Binder variants against a putative bacterial redox protein

Target sequence: MKATIDWSGNASFKATSGSGHSVQMDGPPDHGGNNLGPRPMEMLLMGLGGCSSFDVMSILQKSRQDVTDCRAELEAERADAVPSVFTRIHLHFIVTGNNLKENLVKRAVSLSAEKYCSASIMLEKAGVEISHSYEIHEPA

Starting minibinder sequence: SERARRLAQMLKEARVFFREKFREERDEEGRDKIKEFLELVDIYLDIMEELSTDRDLNIAIDMLEFMADSMNEEERETFYRLKKEVQ

Predicted complex (target, then binder):
Amino acid sequence: MKATIDWSGNASFKATSGSGHSVQMDGPPDHGGNNLGPRPMEMLLMGLGGCSSFDVMSILQKSRQDVTDCRAELEAERADAVPSVFTRIHLHFIVTGNNLKENLVKRAVSLSAEKYCSASIMLEKAGVEISHSYEIHEPA
Amino acid sequence: SERARRLAQMLKEARVFFREKFREERDEEGRDKIKEFLELVDIYLDIMEELSTDRDLNIAIDMLEFMADSMNEEERETFYRLKKEVQ
Repeated sequence: MKATIDWSGNASFKATSGSGHSVQMDGPPDHGGNNLGPRPMEMLLMGLGGCSSFDVMSILQKSRQDVTDCRAELEAERADAVPSVFTRIHLHFIVTGNNLKENLVKRAVSLSAEKYCSASIMLEKAGVEISHSYEIHEPA
Repeated sequence: SERARRLAQMLKEARVFFREKFREERDEEGRDKIKEFLELVDIYLDIMEELSTDRDLNIAIDMLEFMADSMNEEERETFYRLKKEVQ
């Protein structure tokens, strides 16, 4: 896996993945940025949310659960220190589908966050407290 | 893959054993647990070709293990014995 990060001036950076896709990162205005893209630490949260959501969806679909939507809402705490590392991250999954079996949703979320999401496992090994929760909705 | 074939065989053996246990079980909660396990076994057997990676196979085993852990001692022991046959 490879990535290229090119400085775009000020606090702005263009990140290009080895798969050929780009995201523009930027800093907040009070730290020399223009708020034109996610912060580098937000990219880590976005990666965690994406990695874990992929697992949740895959597990449920391969358990023949009729999932129609999945939203992950992440909240993170950072150390009051320099460097300001993540200390705690909570992942809340909102899973929408028809006649979902709650035990399967609960297990899919816990398996993703606790065992199979590479991003979650890496952060936990670094000392980040990872917690999770879920709720189930019926589609409109 | 060879591991997918071992999982399929393990699931078929589990299905035989747990179908017999379902027929013997008188407690409604116990019957519901066995039924849910068998339903998931049938799903995984039906979609075996979609379980294409070792990761997919491991997740299927972990999902079934979660259910087996709530069952009686004989049923749990049988599941873990069958699990060892899938490396």

All structures and outcomes here come from computational prediction, not from an assay.

1. Q: Is D56S with D62I a neutral change for predicted binding? A: No, it is highly detrimental. In the starting design, binder Asp56 forms a salt bridge with target Lys62, while binder Asp62 pairs with target Lys115 and hydrogen-bonds to Tyr116. The mutant cannot be placed reliably on the target, plausibly because both lysines lose their acidic partners. The starting design remains the baseline.

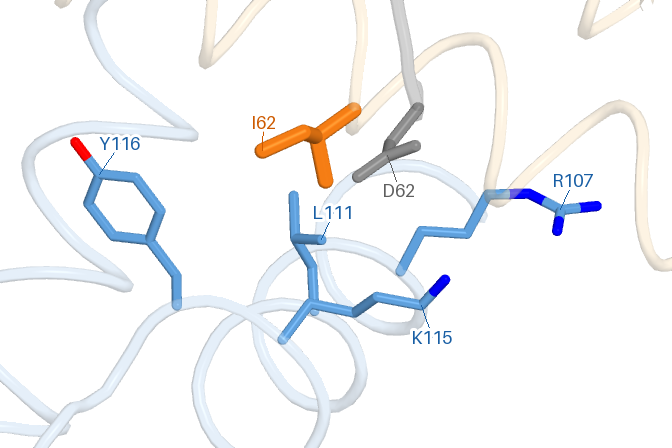
D62I beside target Leu111, Lys115 and Tyr116, with the old side chain gray, the new one orange and target residues blue. Dashes in these pictures mark polar contacts in a single prediction; the text follows the consensus of the predictions, so the two can differ.

2. Q: Do L40Q and M67L strengthen predicted binding? A: Yes, they do, and this mutant becomes the baseline. On binder helix 2, Gln40 keeps leucine's contact with target Ser63 and adds hydrogen bonds to that serine and the Lys62 backbone. On helix 3, binder Leu67 only grazes target Asn103 and Leu104, much as methionine grazes Leu104. Either replacement could account for the gain.

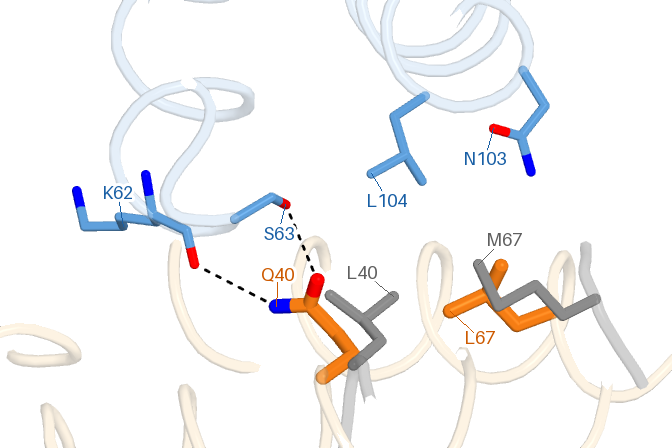
L40Q and M67L with target Lys62, Ser63, Asn103 and Leu104.

3. Q: Is Q40L with F66Y a predicted upgrade? A: No, more of a sidegrade, so the baseline stands. Binder Leu40 gives up glutamine's hydrogen bonds, and Tyr66, like phenylalanine, lies against target Asn103 and Arg107. New contacts may compensate: binder Tyr44 hydrogen-bonds to target Ser63, and binder Met63 reaches target Ile59 and Leu111.

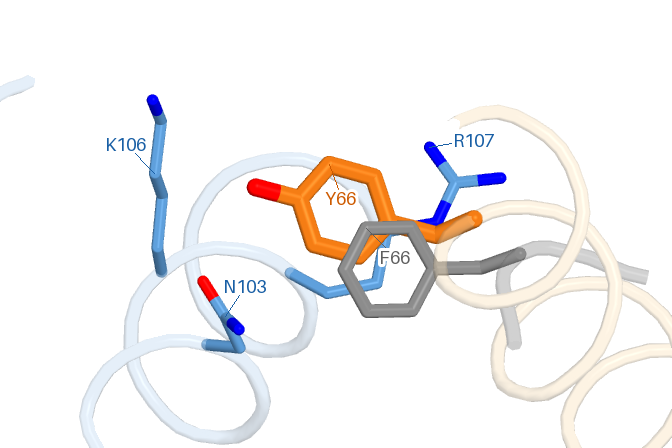
F66Y with target Asn103, Lys106 and Arg107.

4. Q: Tighter or looser predicted binding after I43Q and F66E? A: Much looser. Binder Ile43 touches target Ser63 and Arg64, whereas glutamine keeps only Arg64. Binder Glu66 gains a salt bridge to target Arg107 but loses the ring's contact with Asn103. The new charge pair apparently cannot repay the loss of two hydrophobic side chains.

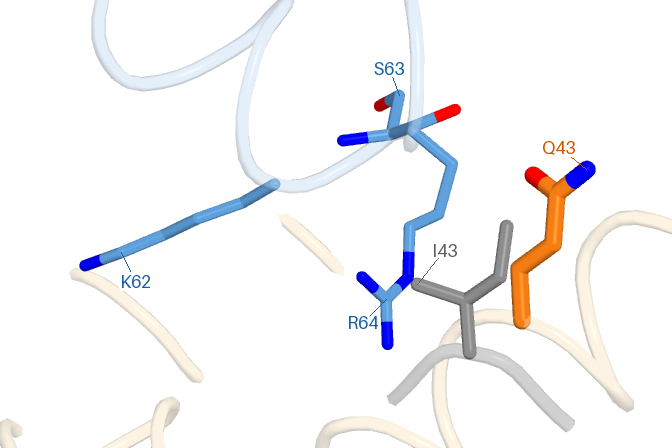
I43Q with target Lys62, Ser63 and Arg64.

5. Q: Is I43V neutral as far as modelled binding goes? A: No, it is beneficial, and it joins the baseline. Valine still touches target Ser63 and Arg64, with one less carbon. Binder Gln40 trades its hydrogen bonds for contact with target Leu104, and binder Tyr44 gains a hydrogen bond to target Ser63. The smaller side chain may let helix 2 settle more comfortably.

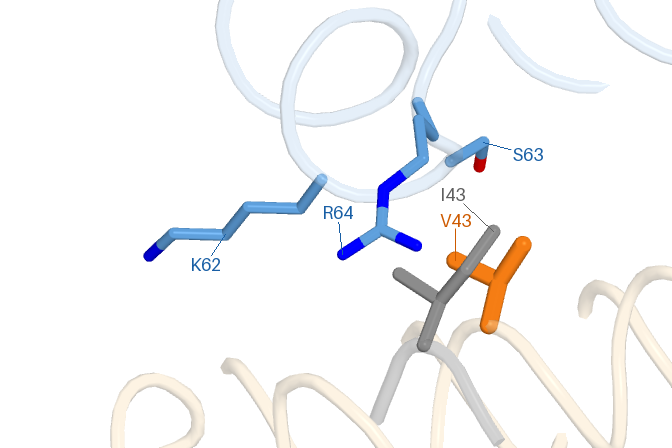
I43V with target Lys62, Ser63 and Arg64.

6. Q: Does E36S strengthen predicted binding? A: No, it weakens it. Glu36, on binder helix 2, hydrogen-bonds to target Asn103, while serine makes no lasting contact with the target. It is probably too short to span the gap.

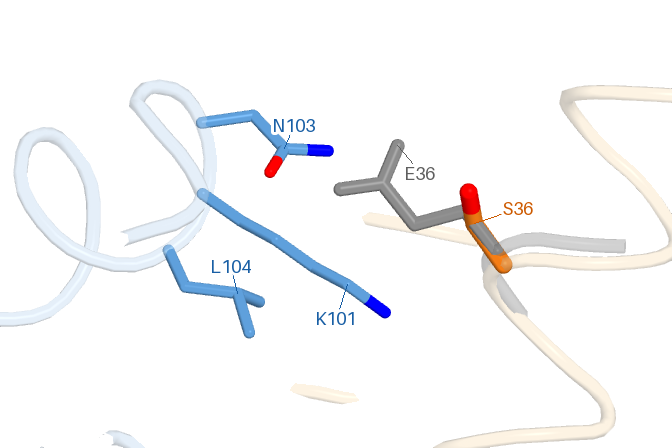
E36S with target Lys101, Asn103 and Leu104.

7. Q: Is D46Y with I47S an upgrade? A: No, a predicted downgrade. Binder Asp46 forms a salt bridge with target Arg64, whereas tyrosine finds no stable partner. Binder Ile47 rests against target Lys62, whereas serine only brushes Lys62 and Arg64. The lost charge pair, the lost packing or both could be responsible.

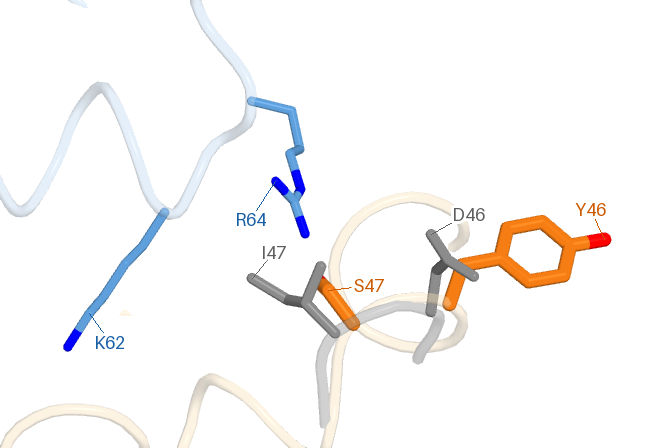
D46Y and I47S with target Lys62 and Arg64.

8. Q: Tighter or looser computed binding after Q40M and R55Q? A: Looser. Binder Met40 touches target Ser63 and Leu104, just as glutamine does. Binder Gln55 stays against target Tyr116 but lacks arginine's salt bridge to target Asp55, and binder Leu67 slips off target Leu104. These contacts do not settle which replacement does the harm.

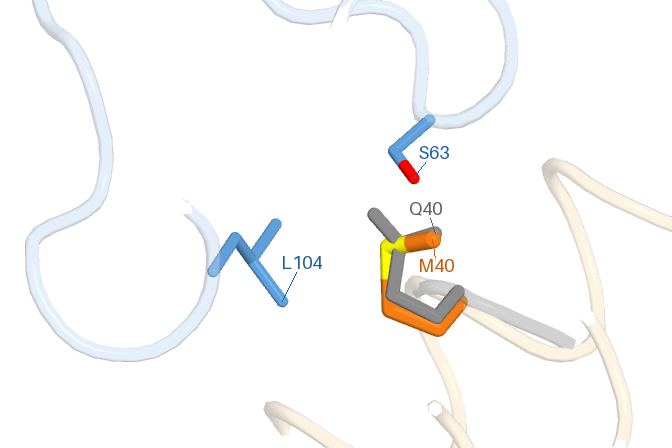
Q40M with target Ser63 and Leu104.

9. Q: Is D56Y with F66Y a neutral change for predicted binding? A: No, it is detrimental. Binder Tyr56 still touches target Lys62, but exchanges the salt bridge for a hydrogen bond to target Ser58. Binder Tyr66 keeps phenylalanine's contacts with target Asn103 and Arg107, so the missing charge at binder position 56 is the likelier cause.

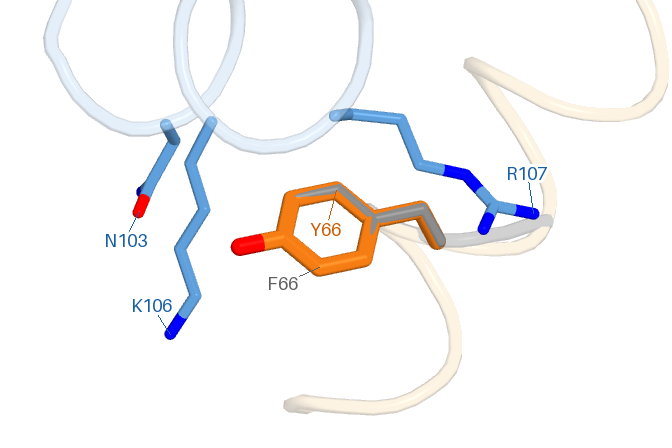
F66Y with target Asn103, Lys106 and Arg107.

10. Q: Do E36Q and L67Q strengthen modelled binding? A: No, it gets far weaker. Binder Gln36 preserves the hydrogen bond to target Asn103. Binder Gln67, however, leaves target Leu104 for Arg107, and binder Gln40 also loses Leu104. A polar amide seems a poor substitute for leucine against this hydrophobic residue, although the lost charge of binder Glu36 may also matter.

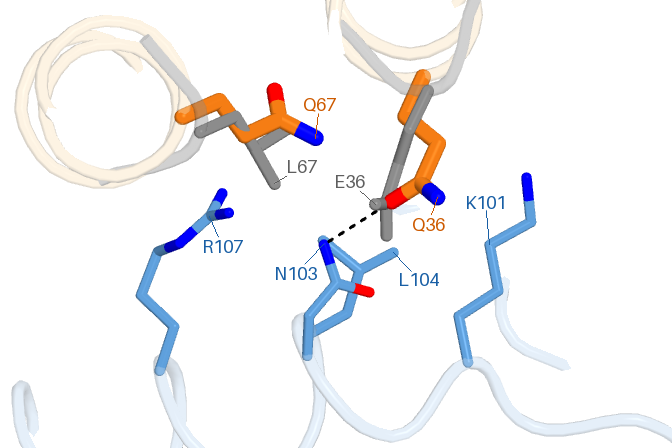
E36Q and L67Q with target Lys101, Asn103, Leu104 and Arg107.

11. Q: Is I59M with L67R an upgrade? A: No, a large predicted downgrade. Binder Met59 keeps isoleucine's contacts with target Ile59 and Tyr116 and adds Asp55. Binder Arg67 merely skims target Asn103 and Leu104, giving up leucine's packing. Poorer coverage of target Leu104 is again a plausible cause, though methionine's flexibility could contribute.

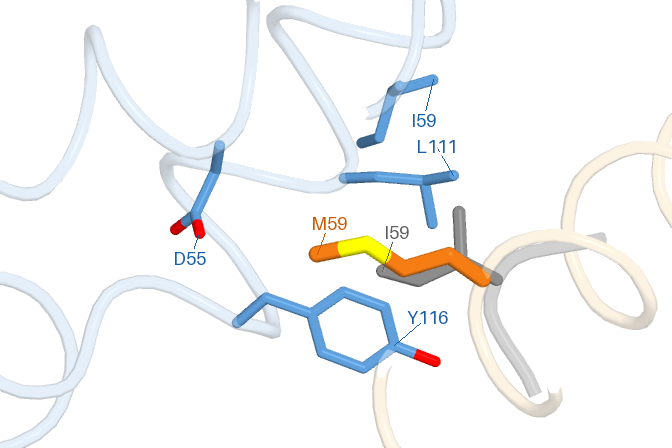
I59M with target Asp55, Ile59, Leu111 and Tyr116.

12. Q: Tighter or looser predicted binding after I59Y and F66D? A: Far looser. Binder Tyr59 retains target Ile59 and Tyr116, adds Ser58 and hydrogen-bonds to Asp55. Binder Asp66 keeps target Arg107 but loses Asn103, and binder Gln40 and Leu67 both come away from target Leu104. Extra contacts on one side appear unable to offset lost packing on the other.

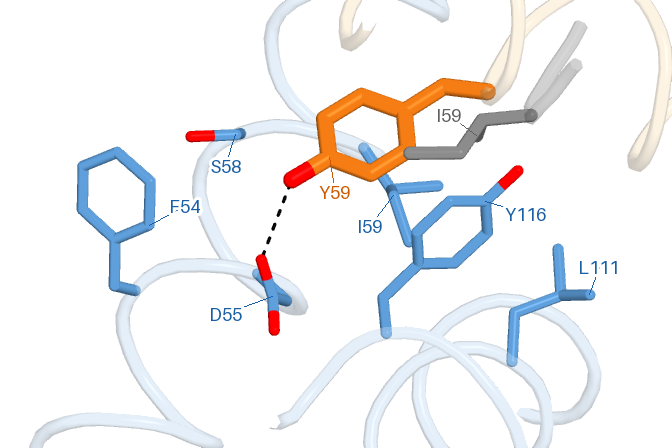
I59Y with target Asp55, Ser58, Ile59 and Tyr116.

13. Q: Is D56W with N58V neutral for computed binding? A: No, it is strongly detrimental. Binder Trp56 spreads over target Ser58, Ile59 and Lys62 but cannot form aspartate's salt bridge. Binder Val58 touches target Tyr116 as asparagine does, yet binder Arg55 and Asp62 stop packing against that ring. Lost charge and added bulk may both play a part.

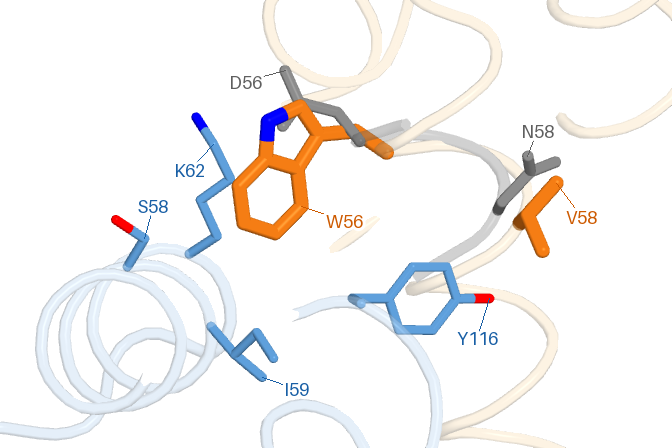
D56W and N58V with target Ser58, Ile59, Lys62 and Tyr116.

14. Q: Do E39D and F66D strengthen predicted binding? A: No, it gets much weaker. Binder Asp39 preserves glutamate's salt bridge to target Lys101. Binder Asp66 forms one with target Arg107 but loses Asn103, and target Leu104 again parts from binder Gln40 and Leu67. Removal of the aromatic ring is the more probable cause.

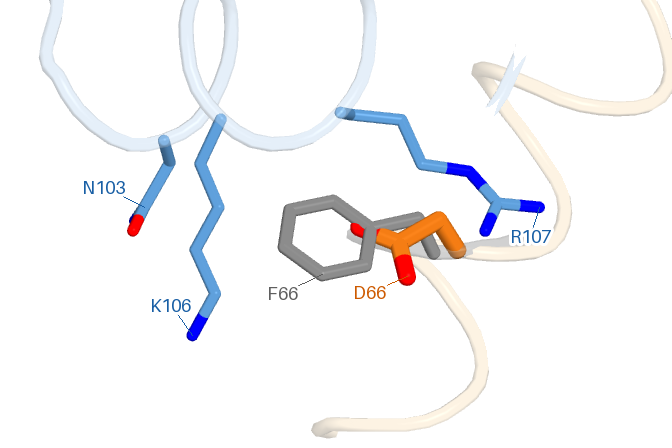
F66D with target Asn103, Lys106 and Arg107.

15. Q: Is F66E by itself an upgrade? A: No, a large predicted downgrade. Glutamate pairs with target Arg107 but lacks phenylalanine's contact with Asn103, and binder Gln40 loses target Leu104. This single replacement isolates binder position 66, suggesting that a broad ring lying against the target's side chains is worth more here than a complementary charge.

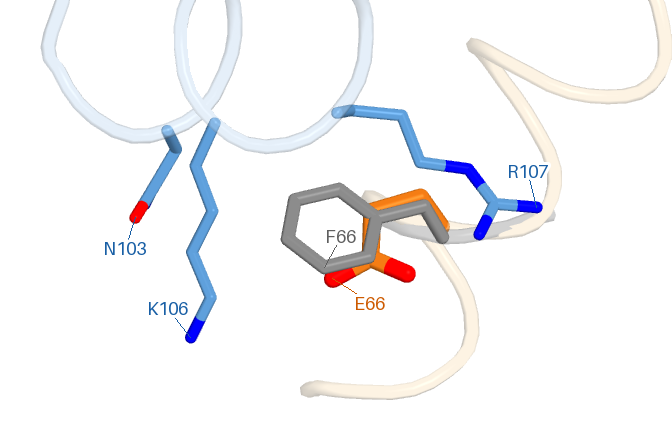
F66E with target Asn103, Lys106 and Arg107.

16. Q: Tighter or looser modelled binding after Q40L and R55I? A: Tighter, and both replacements enter the baseline. Binder Leu40 keeps target Ser63 and Leu104, while binder Ile55 stays on target Tyr116 without the salt bridge to target Asp55. Binder Met63 gains target Ile59 and Leu111, and binder Phe66 gains target Lys106. Better hydrophobic packing may explain the result, and the same lost bridge seems insufficient to explain mutant 8.

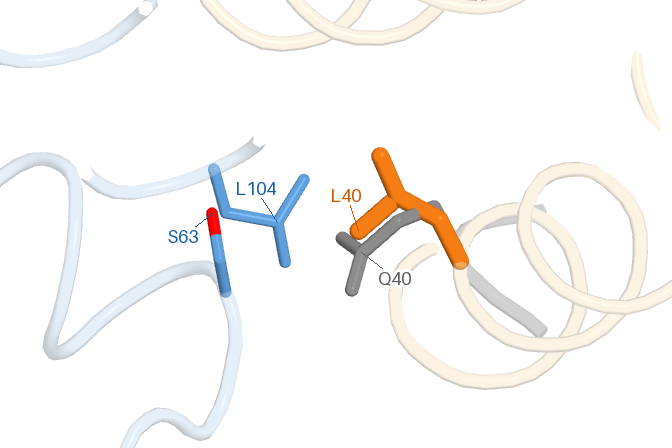
Q40L with target Ser63 and Leu104.

17. Q: Is M63Y a neutral change for predicted binding? A: No, it is severely detrimental. Met63, on binder helix 3, nestles among target Ile59, Leu104, Arg107 and Leu111. With tyrosine, no dependable arrangement of the complex emerges, so there are no new contacts to read. A rigid ring with a polar tip probably fits poorly where flexible methionine sits.

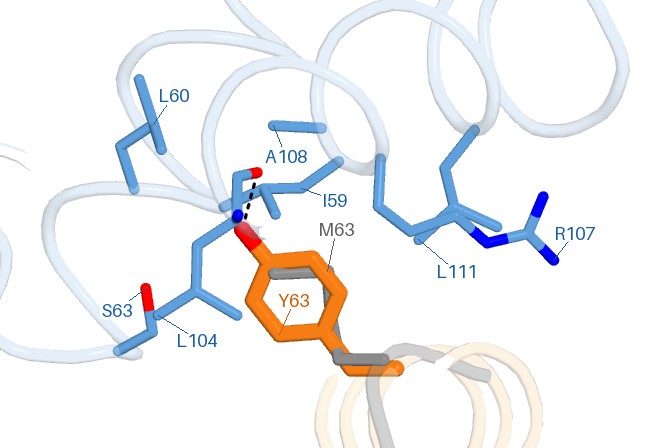
M63Y with target Ile59, Leu104, Arg107 and Leu111.

The best design overall is mutant 16, which carries I43V, R55I and M67L, with binder position 40 back at its starting leucine. It is predicted to bind far better than the starting design, and its interface is modelled with confidence.

Final sequence: SERARRLAQMLKEARVFFREKFREERDEEGRDKIKEFLELVDVYLDIMEELSTDIDLNIAIDMLEFLADSMNEEERETFYRLKKEVQ

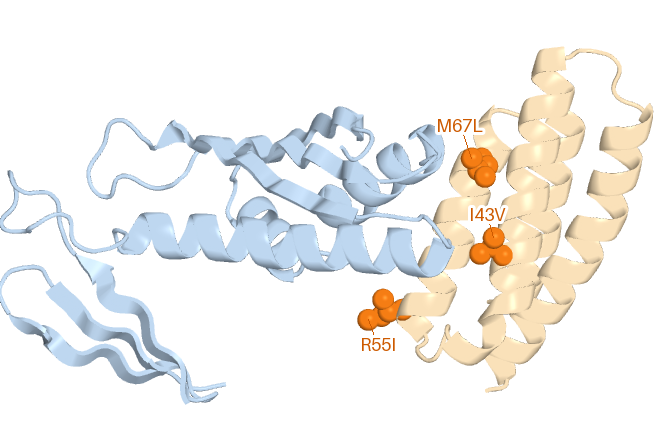
The final complex, with the target pale blue, the binder pale orange and side chains that differ from the start as orange spheres.

Against this target, the predictions favor a hydrophobic center supplied mainly by binder helix 3. They prefer methionine at binder position 63, among target Ile59, Leu104 and Leu111, an aromatic ring at 66 against target Asn103 and Arg107, and leucine at 67 against target Leu104. Binder Ile55 and Ile59 cover target Tyr116. On binder helix 2, valine is favored over isoleucine at 43, and Leu40 touches both target Ser63 and Leu104.

Around that center, the favored design keeps binder Asp46, Asp56 and Asp62 opposite target Arg64, Lys62 and Lys115, respectively. Binder Glu36 and Tyr44 supply hydrogen bonds to target Asn103 and Ser63.

In the binder, single replacements argue against serine at 36, tyrosine at 63 and glutamate at 66. Paired replacements argue, less directly, against aspartate at 66, polar side chains at 43, 47 or 67, larger ones at 59, and removal of the interface aspartates. Above all, the predictions favor keeping the central hydrophobic packing over trading it for a new salt bridge.